The binder covered a patch of a bacterial SnoaL-like domain-containing protein made up of a short helix and the loops around it, with small and nonpolar residues lying among several charged ones.

Target sequence: MTTAIEEKNTAFVLDALDTLFNKKDYEKAAQFWSDAYVQHSRHVPAGRDGLFGLVRSLSDIRFEYDMVIAKDDFVWVHSRYTSSATPAAMIALDILRIEDGKLVEHWDVLQDEPTRSESAGGYPMFGNTFPDEQ

Starting design, an 89-residue minibinder: SALLEQLRYIYEALRALEEAIENGGEEEVVVGDDGLRLTLENLKALYNFAKRLYEEQKDSITDEEEKEEMEEILEEMEELIKELEEMSQ

The predicted pose of the binder on its target:
Amino acid sequence: MTTAIEEKNTAFVLDALDTLFNKKDYEKAAQFWSDAYVQHSRHVPAGRDGLFGLVRSLSDIRFEYDMVIAKDDFVWVHSRYTSSATPAAMIALDILRIEDGKLVEHWDVLQDEPTRSESAGGYPMFGNTFPDEQ
Amino acid sequence: SALLEQLRYIYEALRALEEAIENGGEEEVVVGDDGLRLTLENLKALYNFAKRLYEEQKDSITDEEEKEEMEEILEEMEELIKELEEMSQ
Repeated sequence: MTTAIEEKNTAFVLDALDTLFNKKDYEKAAQFWSDAYVQHSRHVPAGRDGLFGLVRSLSDIRFEYDMVIAKDDFVWVHSRYTSSATPAAMIALDILRIEDGKLVEHWDVLQDEPTRSESAGGYPMFGNTFPDEQ
Repeated sequence: SALLEQLRYIYEALRALEEAIENGGEEEVVVGDDGLRLTLENLKALYNFAKRLYEEQKDSITDEEEKEEMEEILEEMEELIKELEEMSQ
């Protein structure tokens, strides 16, 4: 059972990610992330400014999601990130912690989105179709 | 290409940081007109990520002029990062 606060946290995280990655409204995006934000990802530079710097460096990056789970102060998002700078879309499990109405901490696990021939089981990692079958 | 644009972005930020340090001992560069502040450690992380993207794709890049520019920028950034690390010692 998802609580009211967990539903609110879900909406907050999705709005933050959309604002930063898709709308690229950095002024509004800064309102979602704490100035004490901690980043664990292998690929994302430290701090709020490091994250924003990464997004700015990939001007065509886009975010989408298909599954979200919230528990206590954590939101887990099954995400897909696309950019023409990368050889494949990156499928992510993003884990974000919320404290005092702000995003304060992030982890991720990533893999390159597989084509059908790369999938041992024959099912896509995201959505209902493989990227090479569009 | 978006990868070349990413490399150029990082390179220009590193050059701006070098200038900021030389002109006043700043530890961050302000990037863009929205007040984004990047440290050397931020820029090194961006460089490392972009370098990995290049290494993963280099054999698939067919535009030789673009590939040559990417390699030149990466070499220049590596040297500049070393210089900036020494300046911050």

All structures and effects on binding described here were computed, and none was measured. In the starting model, the binder's first helix lay against target Arg56 to Leu58, Ser84 and Ala85, and a binder loop met target Asp49, Phe52 and Arg56. The second helix ran from target Pro45 and Leu54, past His43, to Thr86 and Pro87. Each step tested one swap on the working design, the best design up to that point.

## Step 1: position 3

The swap p.Leu3Phe, in the first helix, weakened the modelled interaction. Leucine had rested against target Ala85, and phenylalanine did the same without finding another partner. The contacts did not explain the loss, and the working design kept Leu3.

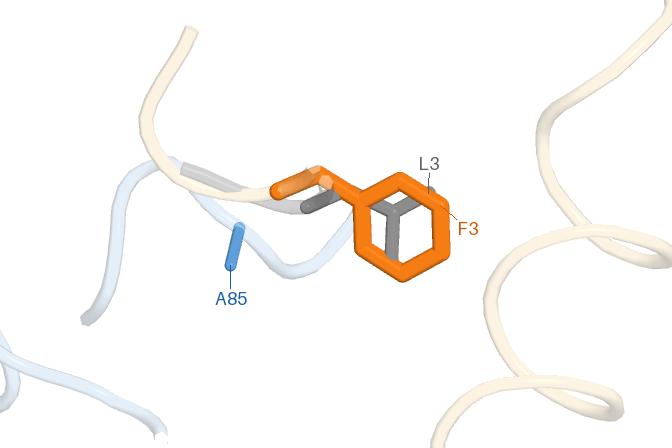
The p.Leu3Phe swap beside target Ala85, with the old side chain in gray, the new one in orange and the target in blue. These views use one predicted model apiece and draw its polar contacts as dashes; some don't hold up in repeat predictions, and the text doesn't count them.

## Step 2: position 9

With p.Tyr9Asp, the design scored far below the working design in predicted binding. Tyrosine had reached from the first helix to target Arg56 and Ser57, whereas aspartate held no lasting contact. The short, charged side chain probably left this surface uncovered, and a new contact between binder Phe49 and target Leu58 did not compensate. Tyr9 was retained.

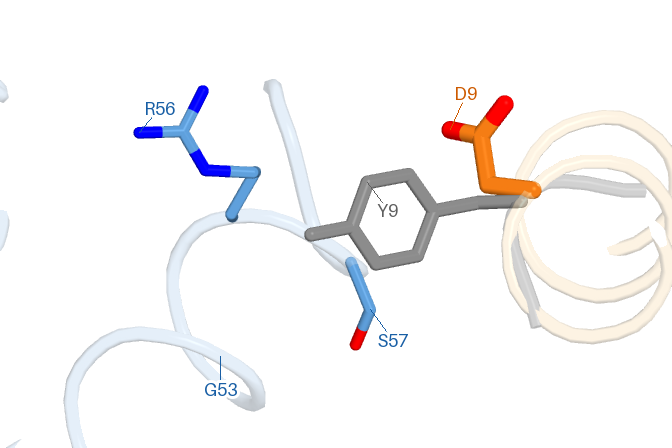
Position 9 in p.Tyr9Asp, with target Gly53, Arg56 and Ser57.

## Step 3: position 9

At the same position, p.Tyr9Met left the modelled interaction about as strong as before. Methionine lost touch with target Arg56 but still lay against Ser57. Together with the aspartate result, this suggested that a long, largely nonpolar side chain mattered more than an aromatic ring. Tyrosine stayed.

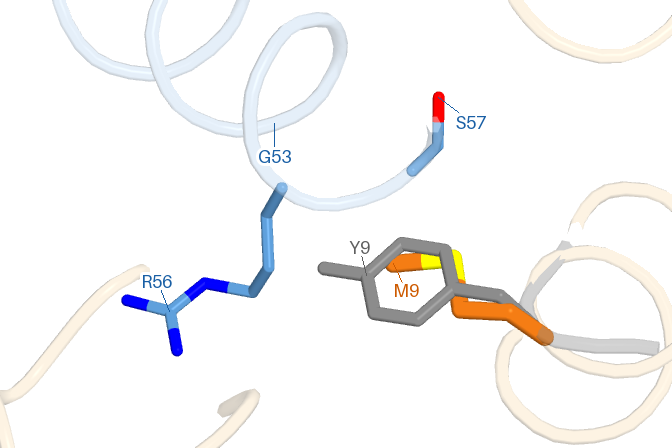
The p.Tyr9Met swap near target Gly53, Arg56 and Ser57.

## Step 4: position 53

In the second helix, p.Leu53Thr was predicted to destabilize the complex. Leucine had nestled against target Thr86, while the shorter, more polar threonine only grazed Ala85 and Thr86. Lost nonpolar packing was the likely cause, despite a new hydrogen bond from binder Gln6 to target Ser57. The swap was dropped.

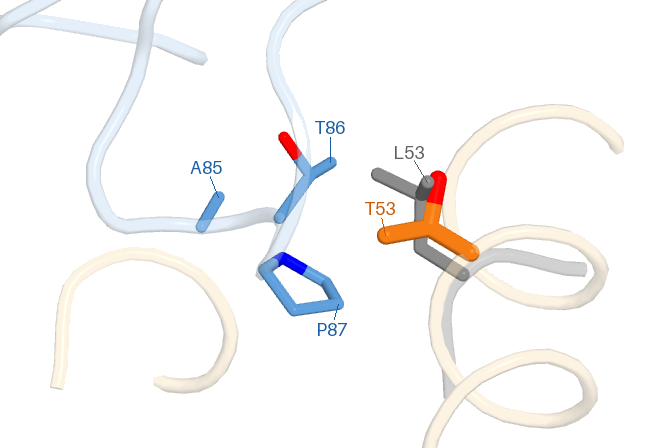
Target Ala85, Thr86 and Pro87 around the p.Leu53Thr swap.

## Step 5: position 52

The modelled interaction grew stronger with p.Arg52Glu. On the second helix, arginine had packed against target His43 and hydrogen-bonded to it, but had also placed its positive charge near target Arg42. Glutamate gave up the His43 contacts and formed a salt bridge with Arg42. Turning repulsion into attraction apparently outweighed what was lost, and Glu52 entered the working design.

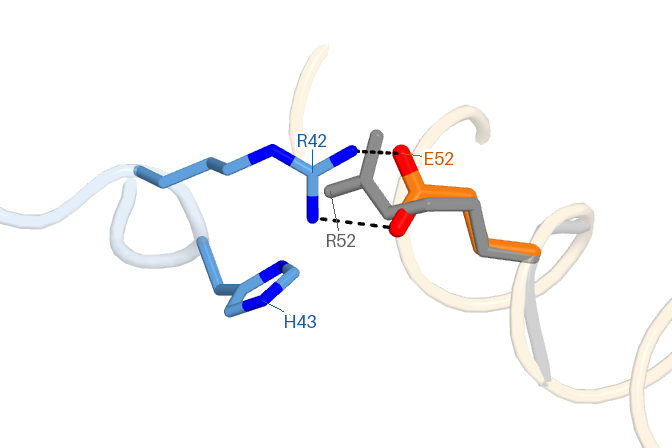
The p.Arg52Glu swap with target Arg42 and His43.

## Step 6: position 5

The swap p.Glu5Arg made no clear difference to the predicted stability of the complex. Glutamate, on the first helix, had only brushed target Ser59, and arginine found no consistent partner. Charge seemed to matter little at this edge of the interface, and Glu5 remained.

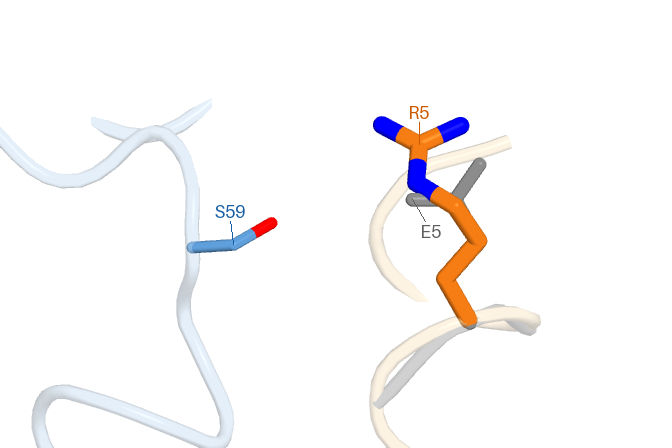
Position 5 in p.Glu5Arg, with target Ser59.

## Step 7: position 53

The modelled interaction became much weaker with p.Leu53Tyr. Like leucine, tyrosine lay against target Thr86, and the hydrogen bond from binder Gln6 to target Ser57 appeared again, so the contacts alone did not account for the drop. Since smaller threonine had also fared worse, the site may have suited leucine's intermediate size and wholly nonpolar side chain. Leu53 was kept.

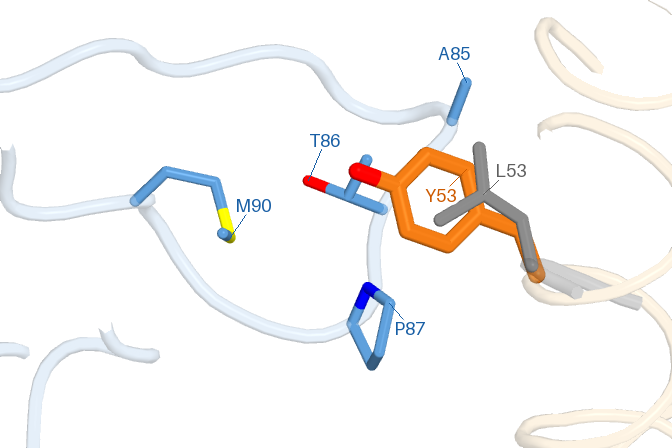
The p.Leu53Tyr swap among target Ala85, Thr86, Pro87 and Met90.

## Step 8: position 31

In the binder loop, p.Val31Trp scored level with the working design in predicted binding. Valine had been only marginally in contact with target Arg56, and tryptophan did not settle on the target at all. Binder Leu36 also lost its contact with that arginine, at no evident cost. The added bulk was not carried forward.

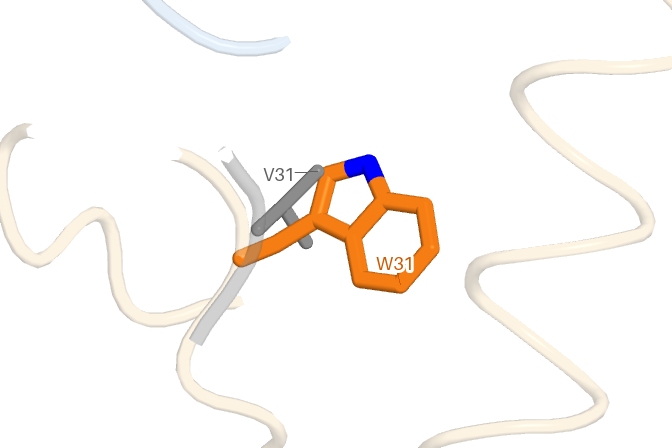
The p.Val31Trp swap, with no target residue close enough to be drawn.

## Step 9: position 57

The swap p.Gln57Ile was predicted to destabilize the complex severely. Glutamine, late in the second helix, had hydrogen-bonded to the backbone of target Ala85 and packed against Pro87. Isoleucine preserved the Pro87 contact, but its hydrocarbon side chain could not form the bond. This pointed to the backbone hydrogen bond as an important anchor, and Gln57 stayed.

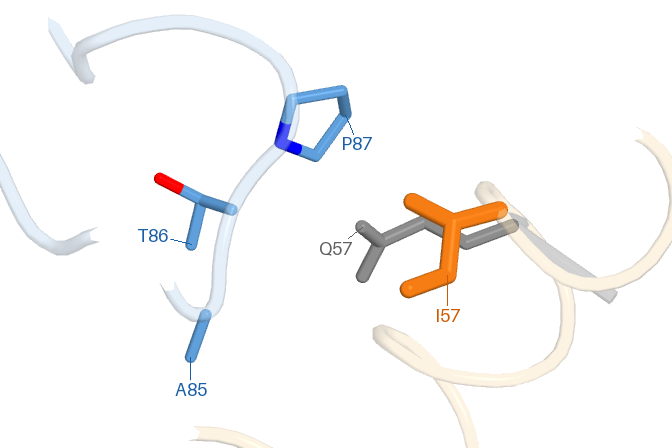
Position 57 in p.Gln57Ile, with target Ala85, Thr86 and Pro87.

## Step 10: position 49

With p.Phe49Asn, the modelled interaction got weaker. The phenylalanine ring had extended from the second helix to both target His43 and Leu54. Asparagine still touched His43 and hydrogen-bonded to its backbone, but no longer reached Leu54. Neither that bond nor one gained between binder Gln6 and target Ser57 appeared to replace the ring's nonpolar coverage, so Phe49 was retained.

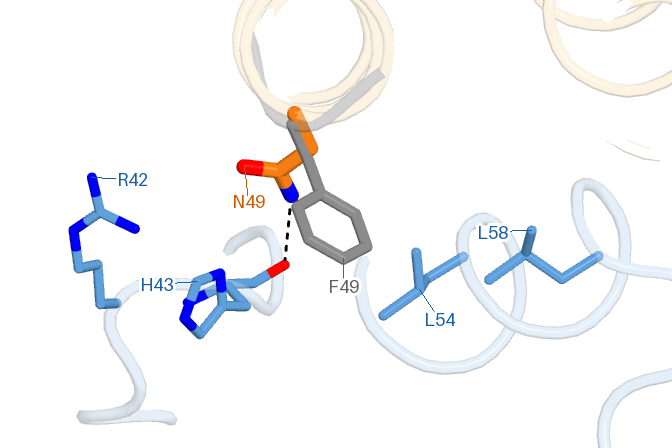
The p.Phe49Asn swap near target Arg42, His43, Leu54 and Leu58.

## Step 11: position 46

Predicted binding for p.Leu46Val scored far below that of the working design. From the second helix, leucine had spanned target Pro45, Gly53 and Leu54, whereas valine reached only Leu54. Glycine leaves room for a partner to approach closely, and the shorter valine probably left that space unfilled. Binder Gln6 again bonded to target Ser57 without making up the loss, and Leu46 remained.

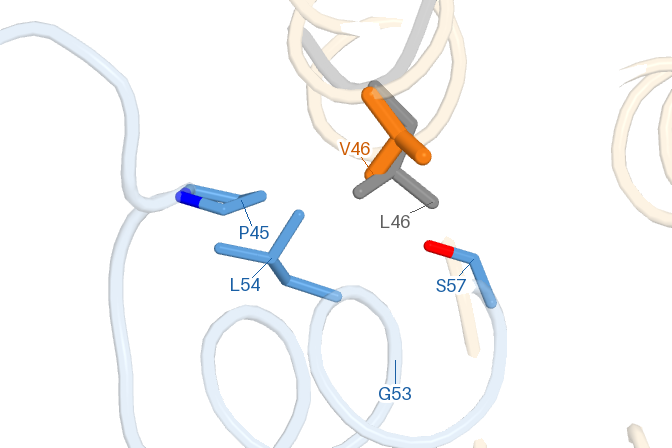
Target Pro45, Gly53, Leu54 and Ser57 around the p.Leu46Val swap.

## Step 12: position 32

The loop swap p.Gly32Pro neither strengthened nor weakened the modelled interaction appreciably. Glycine had skimmed target Arg56, and proline made no persistent contact. Nearby, binder Asp34 gained packing against that arginine while binder Leu36 lost touch with target Asp49. The loop seemed to tolerate the more rigid residue without benefiting, and Gly32 was kept.

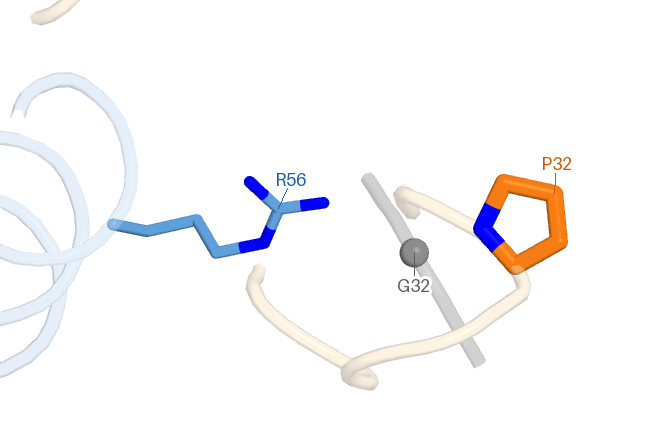
The p.Gly32Pro swap with target Arg56.

## Step 13: position 45

For p.Ala45Val, the predicted stability of the complex was essentially unchanged. Alanine, on the second helix, had touched target Pro45. The larger valine reached His43 as well, and binder Glu52 gained a hydrogen bond to that histidine. Why these additions brought no gain was unclear, and the working design kept Ala45.

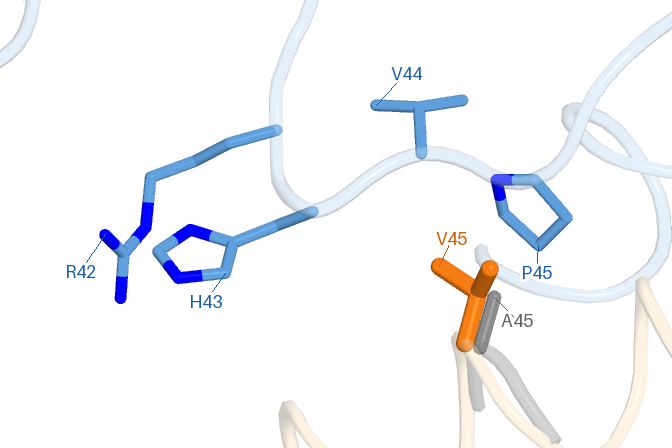
Position 45 in p.Ala45Val, with target Arg42, His43, Val44 and Pro45.

## Step 14: position 42

The swap p.Asn42Gln scored on a par with the working design in modelled binding. Both amides, early in the second helix, lay against target Pro45 and hydrogen-bonded to the backbone of Ala46. The longer glutamine also touched target Gly50. Either length evidently placed the amide within reach of the backbone, and Asn42 stayed.

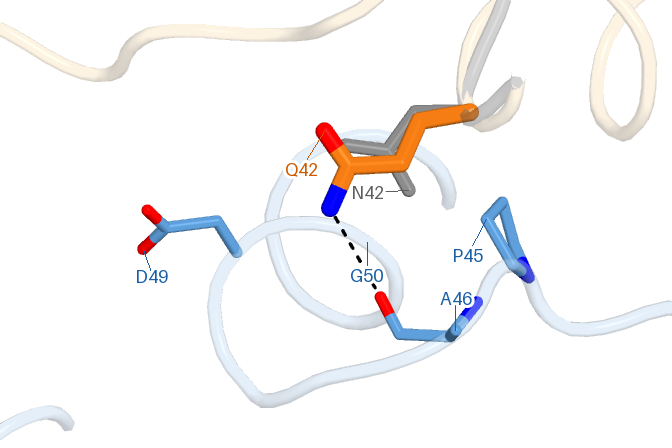
The p.Asn42Gln swap near target Pro45, Ala46, Asp49 and Gly50.

## Step 15: position 56

The swap p.Glu56Arg was predicted to stabilize the complex. Binder Glu56, on the second helix, had made only glancing contact with target Pro87, and in the starting model it had sat near the like charge of target Asp112. Arginine laid its long side chain against Pro87 and formed a salt bridge with Asp112. Packing and charge pairing probably both contributed, and the swap joined Glu52 in the working design.

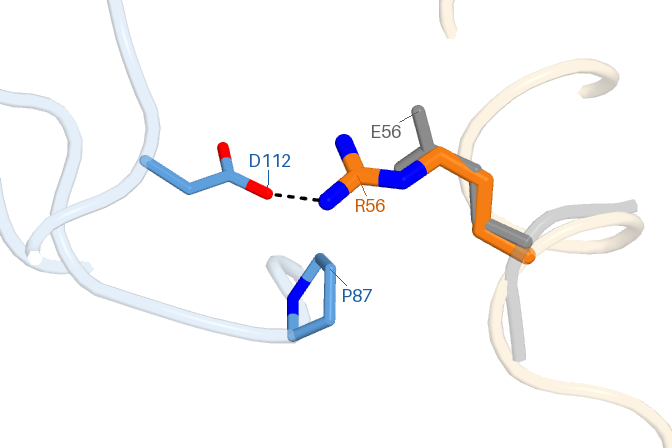
The p.Glu56Arg swap with target Pro87 and Asp112.

## Step 16: position 36

With p.Leu36Ile, the modelled interaction became stronger. Leucine had packed from the binder loop against target Asp49, Phe52 and Arg56. Isoleucine kept these contacts and added target Tyr26, which binder Asp34 now touched too. Because the side chains are isomers, the gain probably came from shape, with the different branching seating the loop closer to Tyr26. Ile36 was adopted.

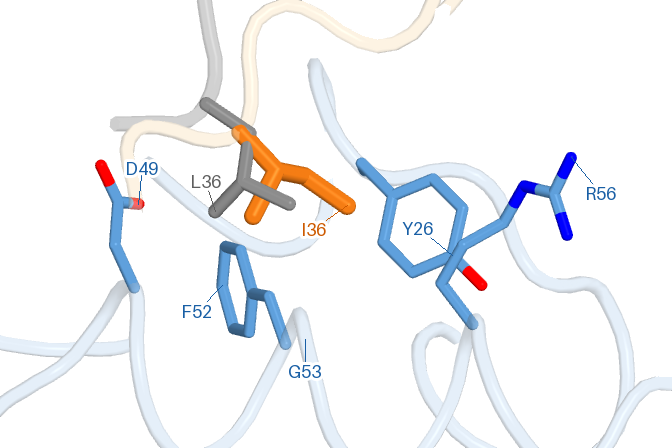
The p.Leu36Ile swap among target Tyr26, Asp49, Phe52, Gly53 and Arg56.

## The final design

The best design overall carried p.Leu36Ile/p.Arg52Glu/p.Glu56Arg. It scored far above the starting design in predicted binding, and its interface was modelled with confidence.

Final sequence: SALLEQLRYIYEALRALEEAIENGGEEEVVVGDDGIRLTLENLKALYNFAKELYERQKDSITDEEEKEEMEEILEEMEELIKELEEMSQ

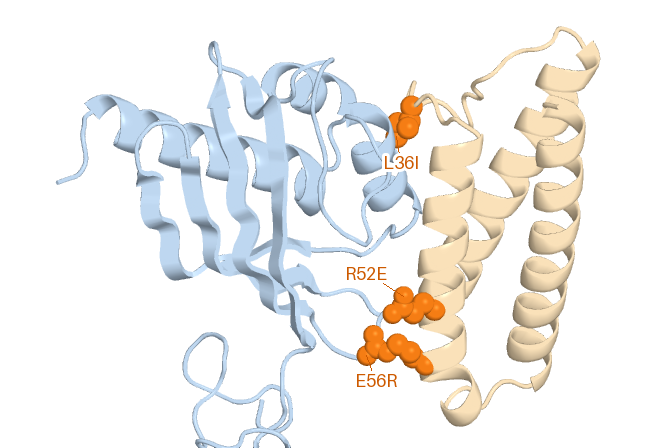
The whole final complex, with the target in pale blue, the binder in pale orange and the side chains that differ from the start as orange spheres.

## What the target wanted from a binder

The predictions favored a well-fitted nonpolar center. This meant binder Leu46 over target Pro45, Gly53 and Leu54, Phe49 across target His43 and Leu54, and Leu53 against target Thr86. They also favored isoleucine at binder position 36 beside target Tyr26 and Phe52, and a long side chain, tyrosine or methionine, at position 9 against target Ser57.

Around this center, the models preferred complementary charges: glutamate at binder position 52 for target Arg42, and arginine at position 56 for target Asp112. Binder Gln57 supplied an apparently important hydrogen bond to the backbone of target Ala85, and either amide at position 42 reached the backbone of target Ala46. The swaps tried at binder positions 5, 31, 32 and 45 made little difference.

The predictions argued against like charges facing target Arg42 or Asp112, shorter side chains at binder positions 9, 46, 49 and 53, aromatic replacements for the leucines at 3 and 53, and a side chain unable to hydrogen-bond at 57.